A glycine sits midway along a β-strand in the sHSP domain of the putative 57 kDa heat shock protein from Arabidopsis thaliana, leaving a bare patch of backbone between a tyrosine and a threonine. A 69-residue minibinder pairs its own strand with this one and lays two helices over the neighbouring surface.

Target sequence: VNGPKGFTEFKYLEETHDLFVRLDFPGIQKESVIILLEPSKKAVIVTGEAPKESKHDSSHRKYGTATGLICDCCEISNIQCFVGDGVVRLILSKQKINLRVPIFCSCKIT

Starting binder: SQLAIFIRFLKLILRMLAAKSRKEFEEAKREFRELLRKNPEFRIAMEHFLKMVEEKGPDDEFEFNFHFQ

The two are predicted to dock like this:
């Protein structure tokens, strides 16, 4: 695929310890956005589609991304999704895995 | 780990999307289905992904990225 691609942004929100994800998916239809949590609750898949806007467009556009936690101590506990103006924004909340009683997830401090 | 298995699935998706021939596509798909057979807990997410890849027409664009840090 050649031509301009949307920007993606992945960052840690210090105040809440959430992960913020911004996906520029030009033309994406809000109703086509699907968010799936993989079985270990470490990662999410986001998919969506954009229709052809002109008879001269060669293709429909399909979008996919995956992101998540690389740490051993936490899992994703909540997903907020906001879609508008060709942008999908996610806030991924995490919680400690109930196998230990750590005070907090230290993976983000390092 | 399950995250490592998840990443293996994602790399196979990239192989299917990058395939330059039907043979390359079918080989990657076969490996994808074998991995899924061995790891059925991924079925919901990965069947969805595979369906989107299979429904991609020859002129369709599928922009796929993944990021873990």
């Amino acid at each position: 695929v050649n031509g301009p691609k949307g920007f993606t942004e992945f960052k840690y929100l210090e105040e809440t310890h959430d992960l913020f994800v911004r996906l520029d998916f030009p033309g994406i239809q809000k109703e086509s956005v699907i968010i799936l949590l993989e079985p270990s609750k470490k990662a999410v898949i986001v998919t969506g589609e954009a229709p052809k806007e002109s008879k001269h467009d060669s293709s429909h556009r399909k979008y996919g991304t995956a992101t998540g936690l690389i740490c051993d101590c936490c899992e994703i506990s909540n997903i907020q999704c906001f879609v508008g103006d060709g942008v999908v924004r996610l806030i991924l909340s995490k919680q400690k895995i109930n196998l230990r009683v750590p005070i907090f997830c230290s993976c983000k401090i390092t | 780990s399950q995250l490592a298995i998840f990443i293996r699935f994602l790399k196979l998706i990239l192989r299917m999307l990058a395939a330059k021939s039907r043979k390359e596509f079918e080989e990657a798909k076969r490996e994808f289905r074998e991995l899924l057979r061995k790891n059925p807990e991924f079925r919901i997410a990965m069947e969805h992904f595979l369906k989107m890849v299979e429904e991609k027409g020859p002129d369709d664009e599928f922009e796929f990225n993944f990021h873990f840090q």

Every structure and binding effect here is computed rather than measured. Each mutant is compared with the parent sequence, meaning the best design so far, and all mutations are in the binder.

Phe66Tyr adds a hydroxyl to a ring on the binder's strand that rests against target Ala66. The mutation probably improves binding, according to the prediction. Tyr66 keeps the same partner, while binder Asp60 gains contact with target His60 and binder Phe68 forms a backbone hydrogen bond with target Thr110. The position evidently has room for a polar tip, though the local contacts do not explain the gain. Tyr66 is carried forward.

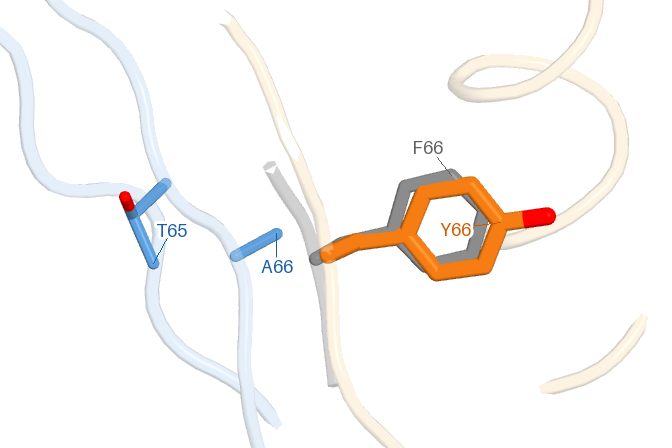
Phe66Tyr beside target Thr65 and Ala66, with the old side chain in gray, the new one in orange and the target's residues in blue. These views use one predicted model apiece and draw its polar contacts as dashes; only those that persist from model to model count as bonds in the text.

Glu41Met/Ala45Phe/Asp59Ile changes the third helix and the loop after it. Binder Glu41 lies against target Pro39, Ala45 meets target Leu36, and Asp59 only grazes target Ser58 and Ser59. Together the mutations leave a weaker predicted binder. Met41 stays on target Pro39 and Phe45 spreads over target Leu36, Leu37 and Glu38, but Ile59 finds no lasting partner, and the backbone bond to target Thr110 disappears. The ring may be too bulky, or losing two acidic groups may matter; the effects cannot be separated. The parent sequence stays.

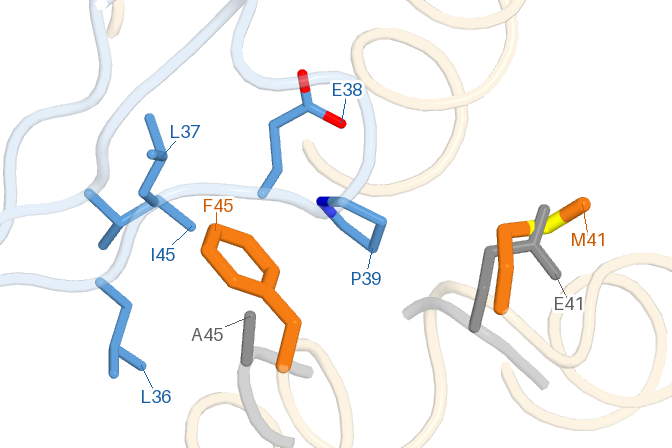
Ala45Phe and Glu41Met with target Leu36, Leu37, Glu38, Pro39 and Ile45.

Phe64Asn puts a small amide in the middle of the binder's strand, where the ring covers target Gly64, the mid-strand glycine, and Thr65. For this mutant, the predicted strength of binding shrinks sharply. The binder cannot be placed reliably on the target, so there are no new contacts to read. A flat ring can lie close against a glycine's backbone, and asparagine probably cannot supply that cover. Phe64 is retained.

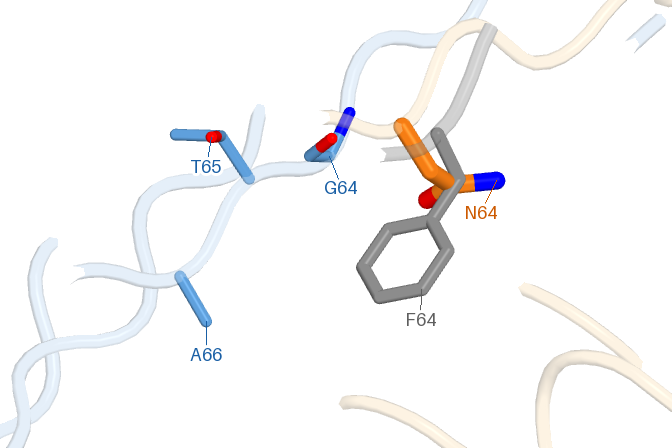
Phe64Asn with target Gly64, Thr65 and Ala66.

Phe49Leu/Asp60Tyr alters a third-helix ring that touches target Ile45 and Thr47, along with a loop aspartate that hydrogen-bonds to target His60. Modelled binding to the target improves greatly. Leu49 keeps only the contact with target Ile45, and Tyr60 lies against target His60 and Lys62. New hydrogen bonds join binder Asp59 to target His60, backbone to backbone, and binder Asn65 to target Thr65. The smaller leucine may let helix and strand settle better, though the tyrosine could also contribute. Both mutations enter the parent sequence.

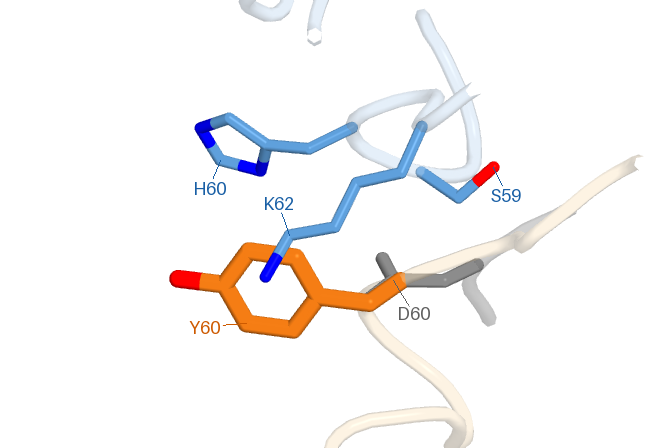
Asp60Tyr with target Ser59, His60 and Lys62.

Phe6Tyr/Leu49Met changes two side chains that meet on target Ile45. Binder Phe6, in the first helix, also touches target Glu38, Ala43 and Ala66. Predicted affinity is severely compromised, and no trustworthy arrangement of the complex emerges. Burying a hydroxyl in this largely nonpolar patch could be costly, as could replacing leucine with the more flexible methionine, but neither is tested alone. Both mutations are dropped.

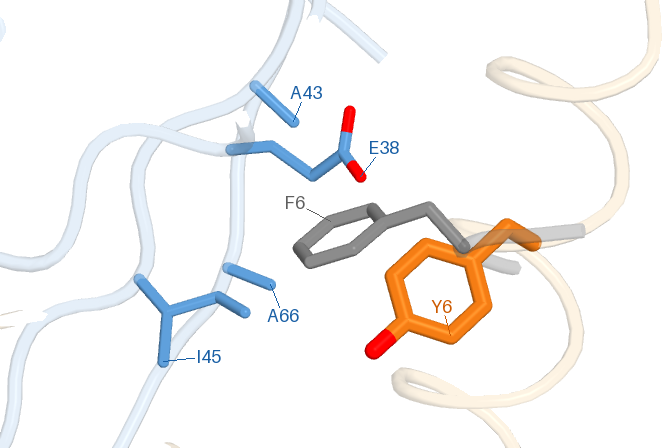
Phe6Tyr with target Glu38, Ala43, Ile45 and Ala66.

Gln2Ser/Ala45Ile/Tyr60Asp combines two helix mutations with a return to aspartate in the loop. In the parent sequence, Gln2 rests on target Ser40, Ala45 only brushes target Leu36 and Ile45, and Tyr60 lies on target His60 and Lys62. In the model, this mutant looks like a better binder than the parent sequence. Ser2 hydrogen-bonds to target Glu38 and Ser40, binder Ile45 reaches target Leu36, Glu38 and Ile45, and Asp60 bonds to the backbone of target His60. Fuller packing and the new polar contacts are both plausible causes, and tyrosine at position 60 appears dispensable. This mutant becomes the parent sequence.

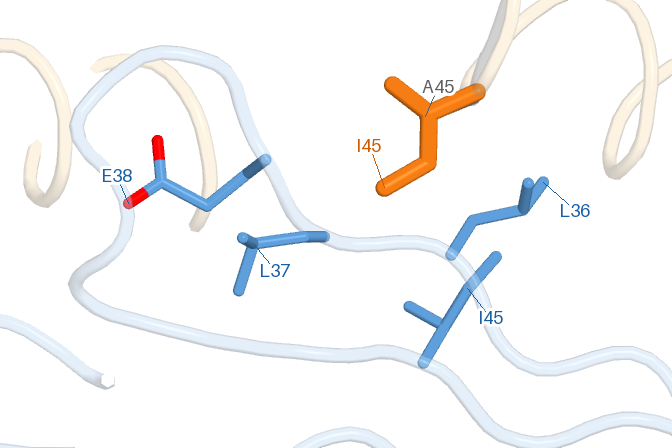
Ala45Ile with target Leu36, Leu37, Glu38 and Ile45.

Phe6Gly/His48Ser/Glu61Leu removes the ring that sits on target Glu38, Ala43, Ile45 and Ala66 and replaces two polar residues. Binder His48, in the third helix, touches target Ile34 and Leu36 and hydrogen-bonds to Thr47. Binder Glu61, on the strand, forms a salt bridge with target Arg61 and a hydrogen bond with target Asn2. The combination is predicted to impair binding greatly. Gly6 holds no stable contact and Ser48 hardly reaches target Leu36. Leu61 touches target Ser59 and keeps its backbone pairing, but loses the salt bridge and the bond to Asn2. Any of these losses could account for the drop, and the parent sequence stands.

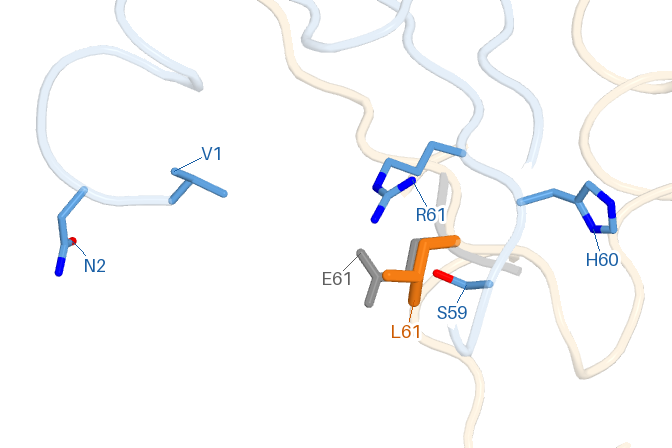
Glu61Leu with target Val1, Asn2, Ser59, His60 and Arg61.

Ile45Pro places a proline in the third helix, replacing the side chain that spans target Leu36, Glu38 and Ile45. It leaves the design an about equally good binder by prediction. Pro45 touches only target Leu36, while binder His48 adds packing against target Thr47. Proline usually strains a helix, yet no net cost shows here, which suggests that isoleucine's wider reach is not essential. The parent sequence keeps its isoleucine.

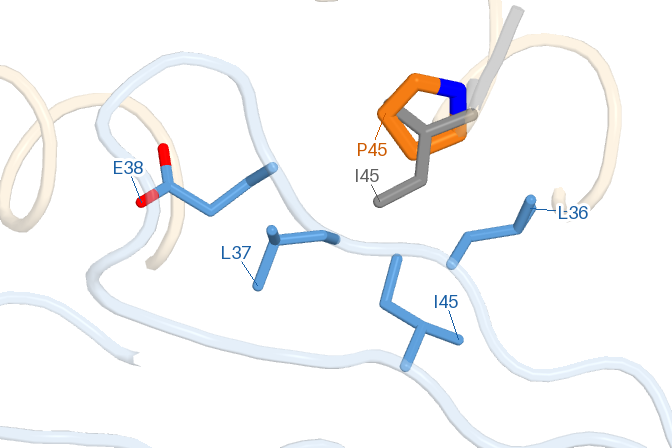
Ile45Pro with target Leu36, Leu37, Glu38 and Ile45.

Phe64Ser swaps the ring over target Gly64 for a short, polar side chain. The computed strength of binding falls steeply. Ser64 still touches the glycine, but binder Leu10 leaves target Ala66, and the hydrogen bonds of binder Ser2 and Asp60 rearrange. Taken with the asparagine result, this suggests that merely touching the glycine is insufficient and that a broad nonpolar surface is what counts. The mutation is not kept.

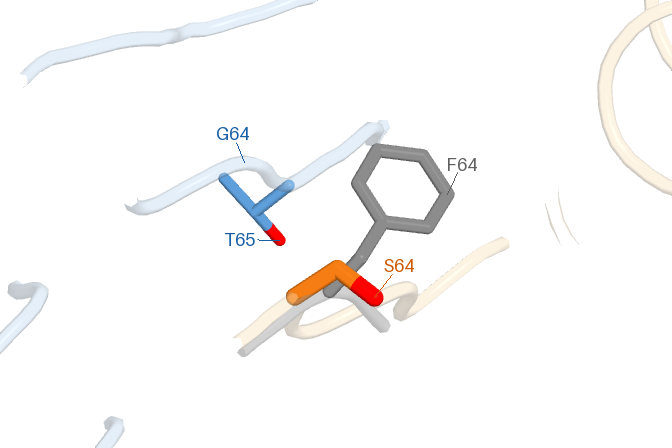
Phe64Ser with target Gly64 and Thr65.

Ser2Tyr/Ile45Glu/Phe68Val changes the serine bonded to target Glu38 and Ser40, the isoleucine on target Leu36, Glu38 and Ile45, and a ring in the binder's tail. That ring, Phe68, contacts target Ala43, Ala66, Thr67, Gly68 and Ile70. Binding to the target is expected to deteriorate. Tyr2 rests on target Pro39 and Ser40 without the hydrogen bonds, Glu45 keeps the isoleucine's partners, and Val68 reaches only target Thr67. The lost tail packing is a likely cause, although placing an acid next to target Glu38 may also cost something. The parent sequence is unchanged.

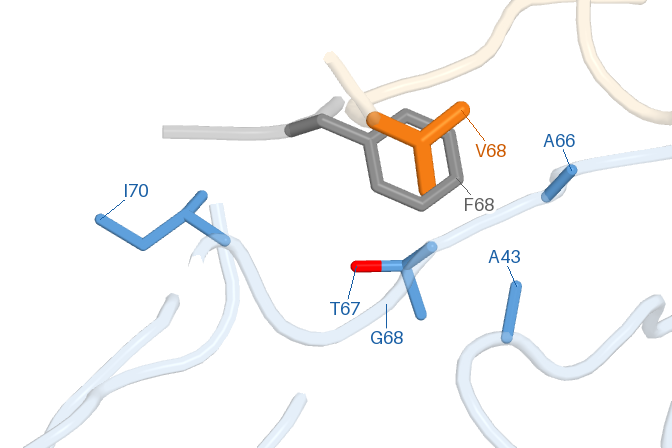
Phe68Val with target Ala43, Ala66, Thr67, Gly68 and Ile70.

Asp59Ser/Gln69Phe alters two loop residues: binder Asp59 skims target Ser58, Ser59 and His60, and the terminal Gln69 skims target Ile70. Predicted affinity is essentially unaltered. Ser59 bonds to the backbone of target Ser58. Phe69 nestles among target Phe10, Lys11, Leu19, Val21 and Ile109 and pairs its backbone with target Gly68 and Ile70, while binder Glu63 loses a salt bridge to target Arg61. The contacts do not explain why so much added packing brings no gain. Neither mutation is carried forward.

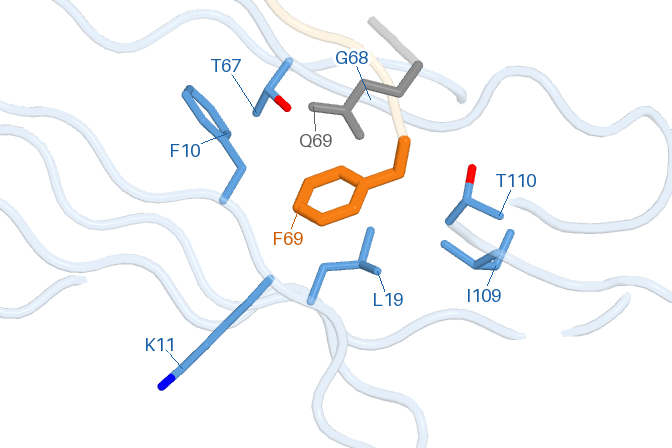
Gln69Phe with target Phe10, Lys11, Leu19, Thr67, Gly68, Ile109 and Thr110.

Leu3Asp/Ile44Thr/Glu55Asp changes three helix residues with glancing contacts: Leu3 near target Ser40, Ala43, Leu69 and Ile70, Ile44 near target Leu36, and Glu55 near target Lys62. As modelled, the mutant looks neither better nor worse than the parent sequence. Asp3 has no persistent partner, and the other two remain at the margin, which probably explains the tolerance. Binder Ser2 loses its hydrogen bonds to target Glu38 and Ser40 without evident penalty. The parent sequence remains in place.

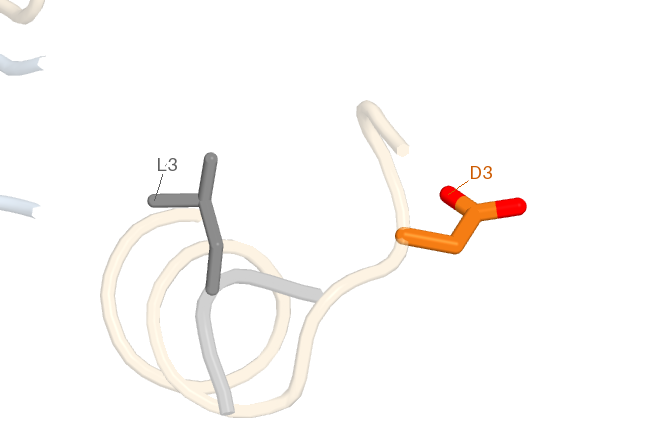
Leu3Asp, with the old binder laid onto the new pose and no target residue near enough to draw.

His48Lys/His67Tyr replaces both binder histidines. His48 lies on target Ile34 and Leu36 and bonds to Thr47, while His67, just past the strand, touches target Phe10 and uses its backbone to bond to target Ala66 and Thr67. The calculation indicates that the pair probably impairs binding. Lys48 retains only target Leu36, whereas Tyr67 keeps the old contacts and adds target Thr8, Thr65 and Thr110. Position 48 is the more obvious suspect, since serine there also gives up target Ile34 and Thr47, but neither replacement is isolated. Both histidines stay.

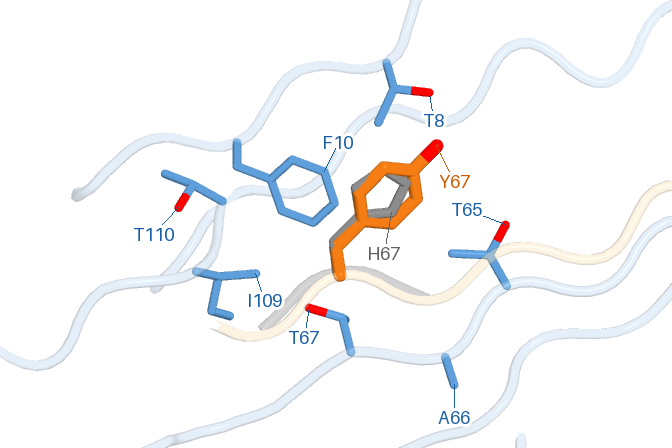
His67Tyr with target Thr8, Phe10, Thr65, Ala66, Thr67, Ile109 and Thr110.

Phe64Ser/His67Gln changes the ring on target Gly64 together with the histidine beside target Phe10. The pair leaves a much weaker predicted binder. Ser64 makes only faint contact with target Thr65 and Ala66, and Gln67 keeps no steady contact, even through its backbone, so this end of the pairing seems to loosen. Phe64Ser causes a large drop alone, so the glutamine's share is unclear. The mutant is set aside.

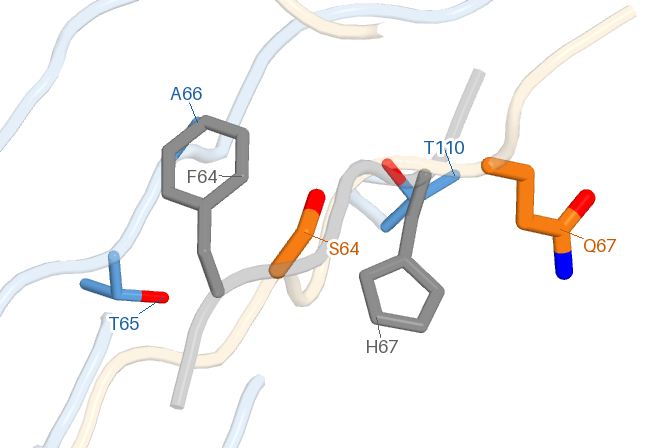
His67Gln and Phe64Ser with target Thr65, Ala66 and Thr110, the old binder laid onto the new pose.

Phe62Leu trims a strand residue that lies along target Lys62 and Tyr63. The predicted strength of binding persists at about the same level. Leu62 keeps both partners, and binder Asp60 trades contacts with target His60 for a salt bridge to target Lys62. A medium-sized hydrophobic side chain appears to be enough here. With no clear gain, Phe62 stays.

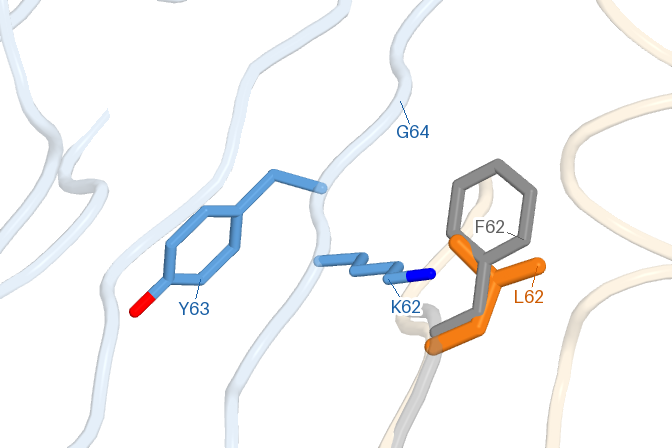
Phe62Leu with target Lys62, Tyr63 and Gly64.

Phe42Val/Glu55Gly shortens two third-helix residues, the ring against target Pro39 and the acid that just reaches target Lys62. Binding is expected to continue roughly unchanged. Val42 scarcely meets the proline, and the backbones of binder Met52 and Gly55 hydrogen-bond to target Lys62. Binder Ser2 again loses its bonds, and binder Phe6 slips off target Ala66. These changes may be minor or may offset one another. Neither mutation is adopted.

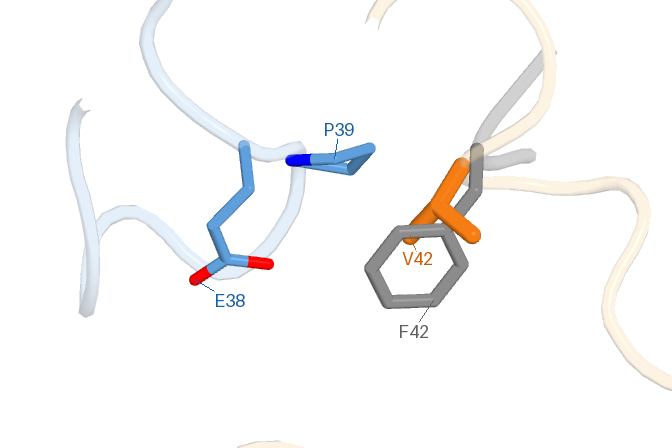
Phe42Val with target Glu38 and Pro39.

The best design overall is Gln2Ser/Ala45Ile/Phe49Leu/Phe66Tyr relative to the start. It is predicted to bind far better than the starting binder, and its interface is modelled with confidence.

Final binder: SSLAIFIRFLKLILRMLAAKSRKEFEEAKREFRELLRKNPEFRIIMEHLLKMVEEKGPDDEFEFNYHFQ

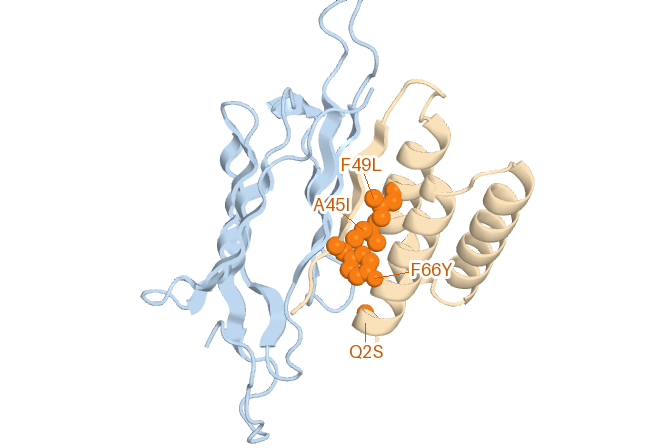
The whole final complex, with the target in pale blue, the binder in pale orange and the side chains that differ from the start as orange spheres.

The predictions favor a binder whose residues 61, 63, 65 and 67 pair their backbone with the target from His60 to Ala66, with binder Glu61 and Glu63 near target Arg61. The clearest side-chain preference is for Phe64 over the target's Gly64. On either side of it, binder position 62 accepts phenylalanine or leucine, and position 66 does better with tyrosine than with phenylalanine.

The remaining preferences rest mostly on combined mutations and are less certain. They favor binder Phe6 and Leu49 against target Ile45, binder His48 spanning target Ile34, Leu36 and Thr47, and binder Phe68 across target Ala43 and Ile70. Binder position 45 suits a compact nonpolar residue against target Leu36, while positions 3, 42, 44, 55, 59 and 69 tolerate at least some change, and the hydrogen bonds of binder Ser2 seem optional. The predictions argue most firmly against a small polar residue at binder position 64, and more tentatively against shrinking Phe6 or Phe68, adding a hydroxyl to Phe6, replacing His48, or putting a bulky ring or an acid at position 45.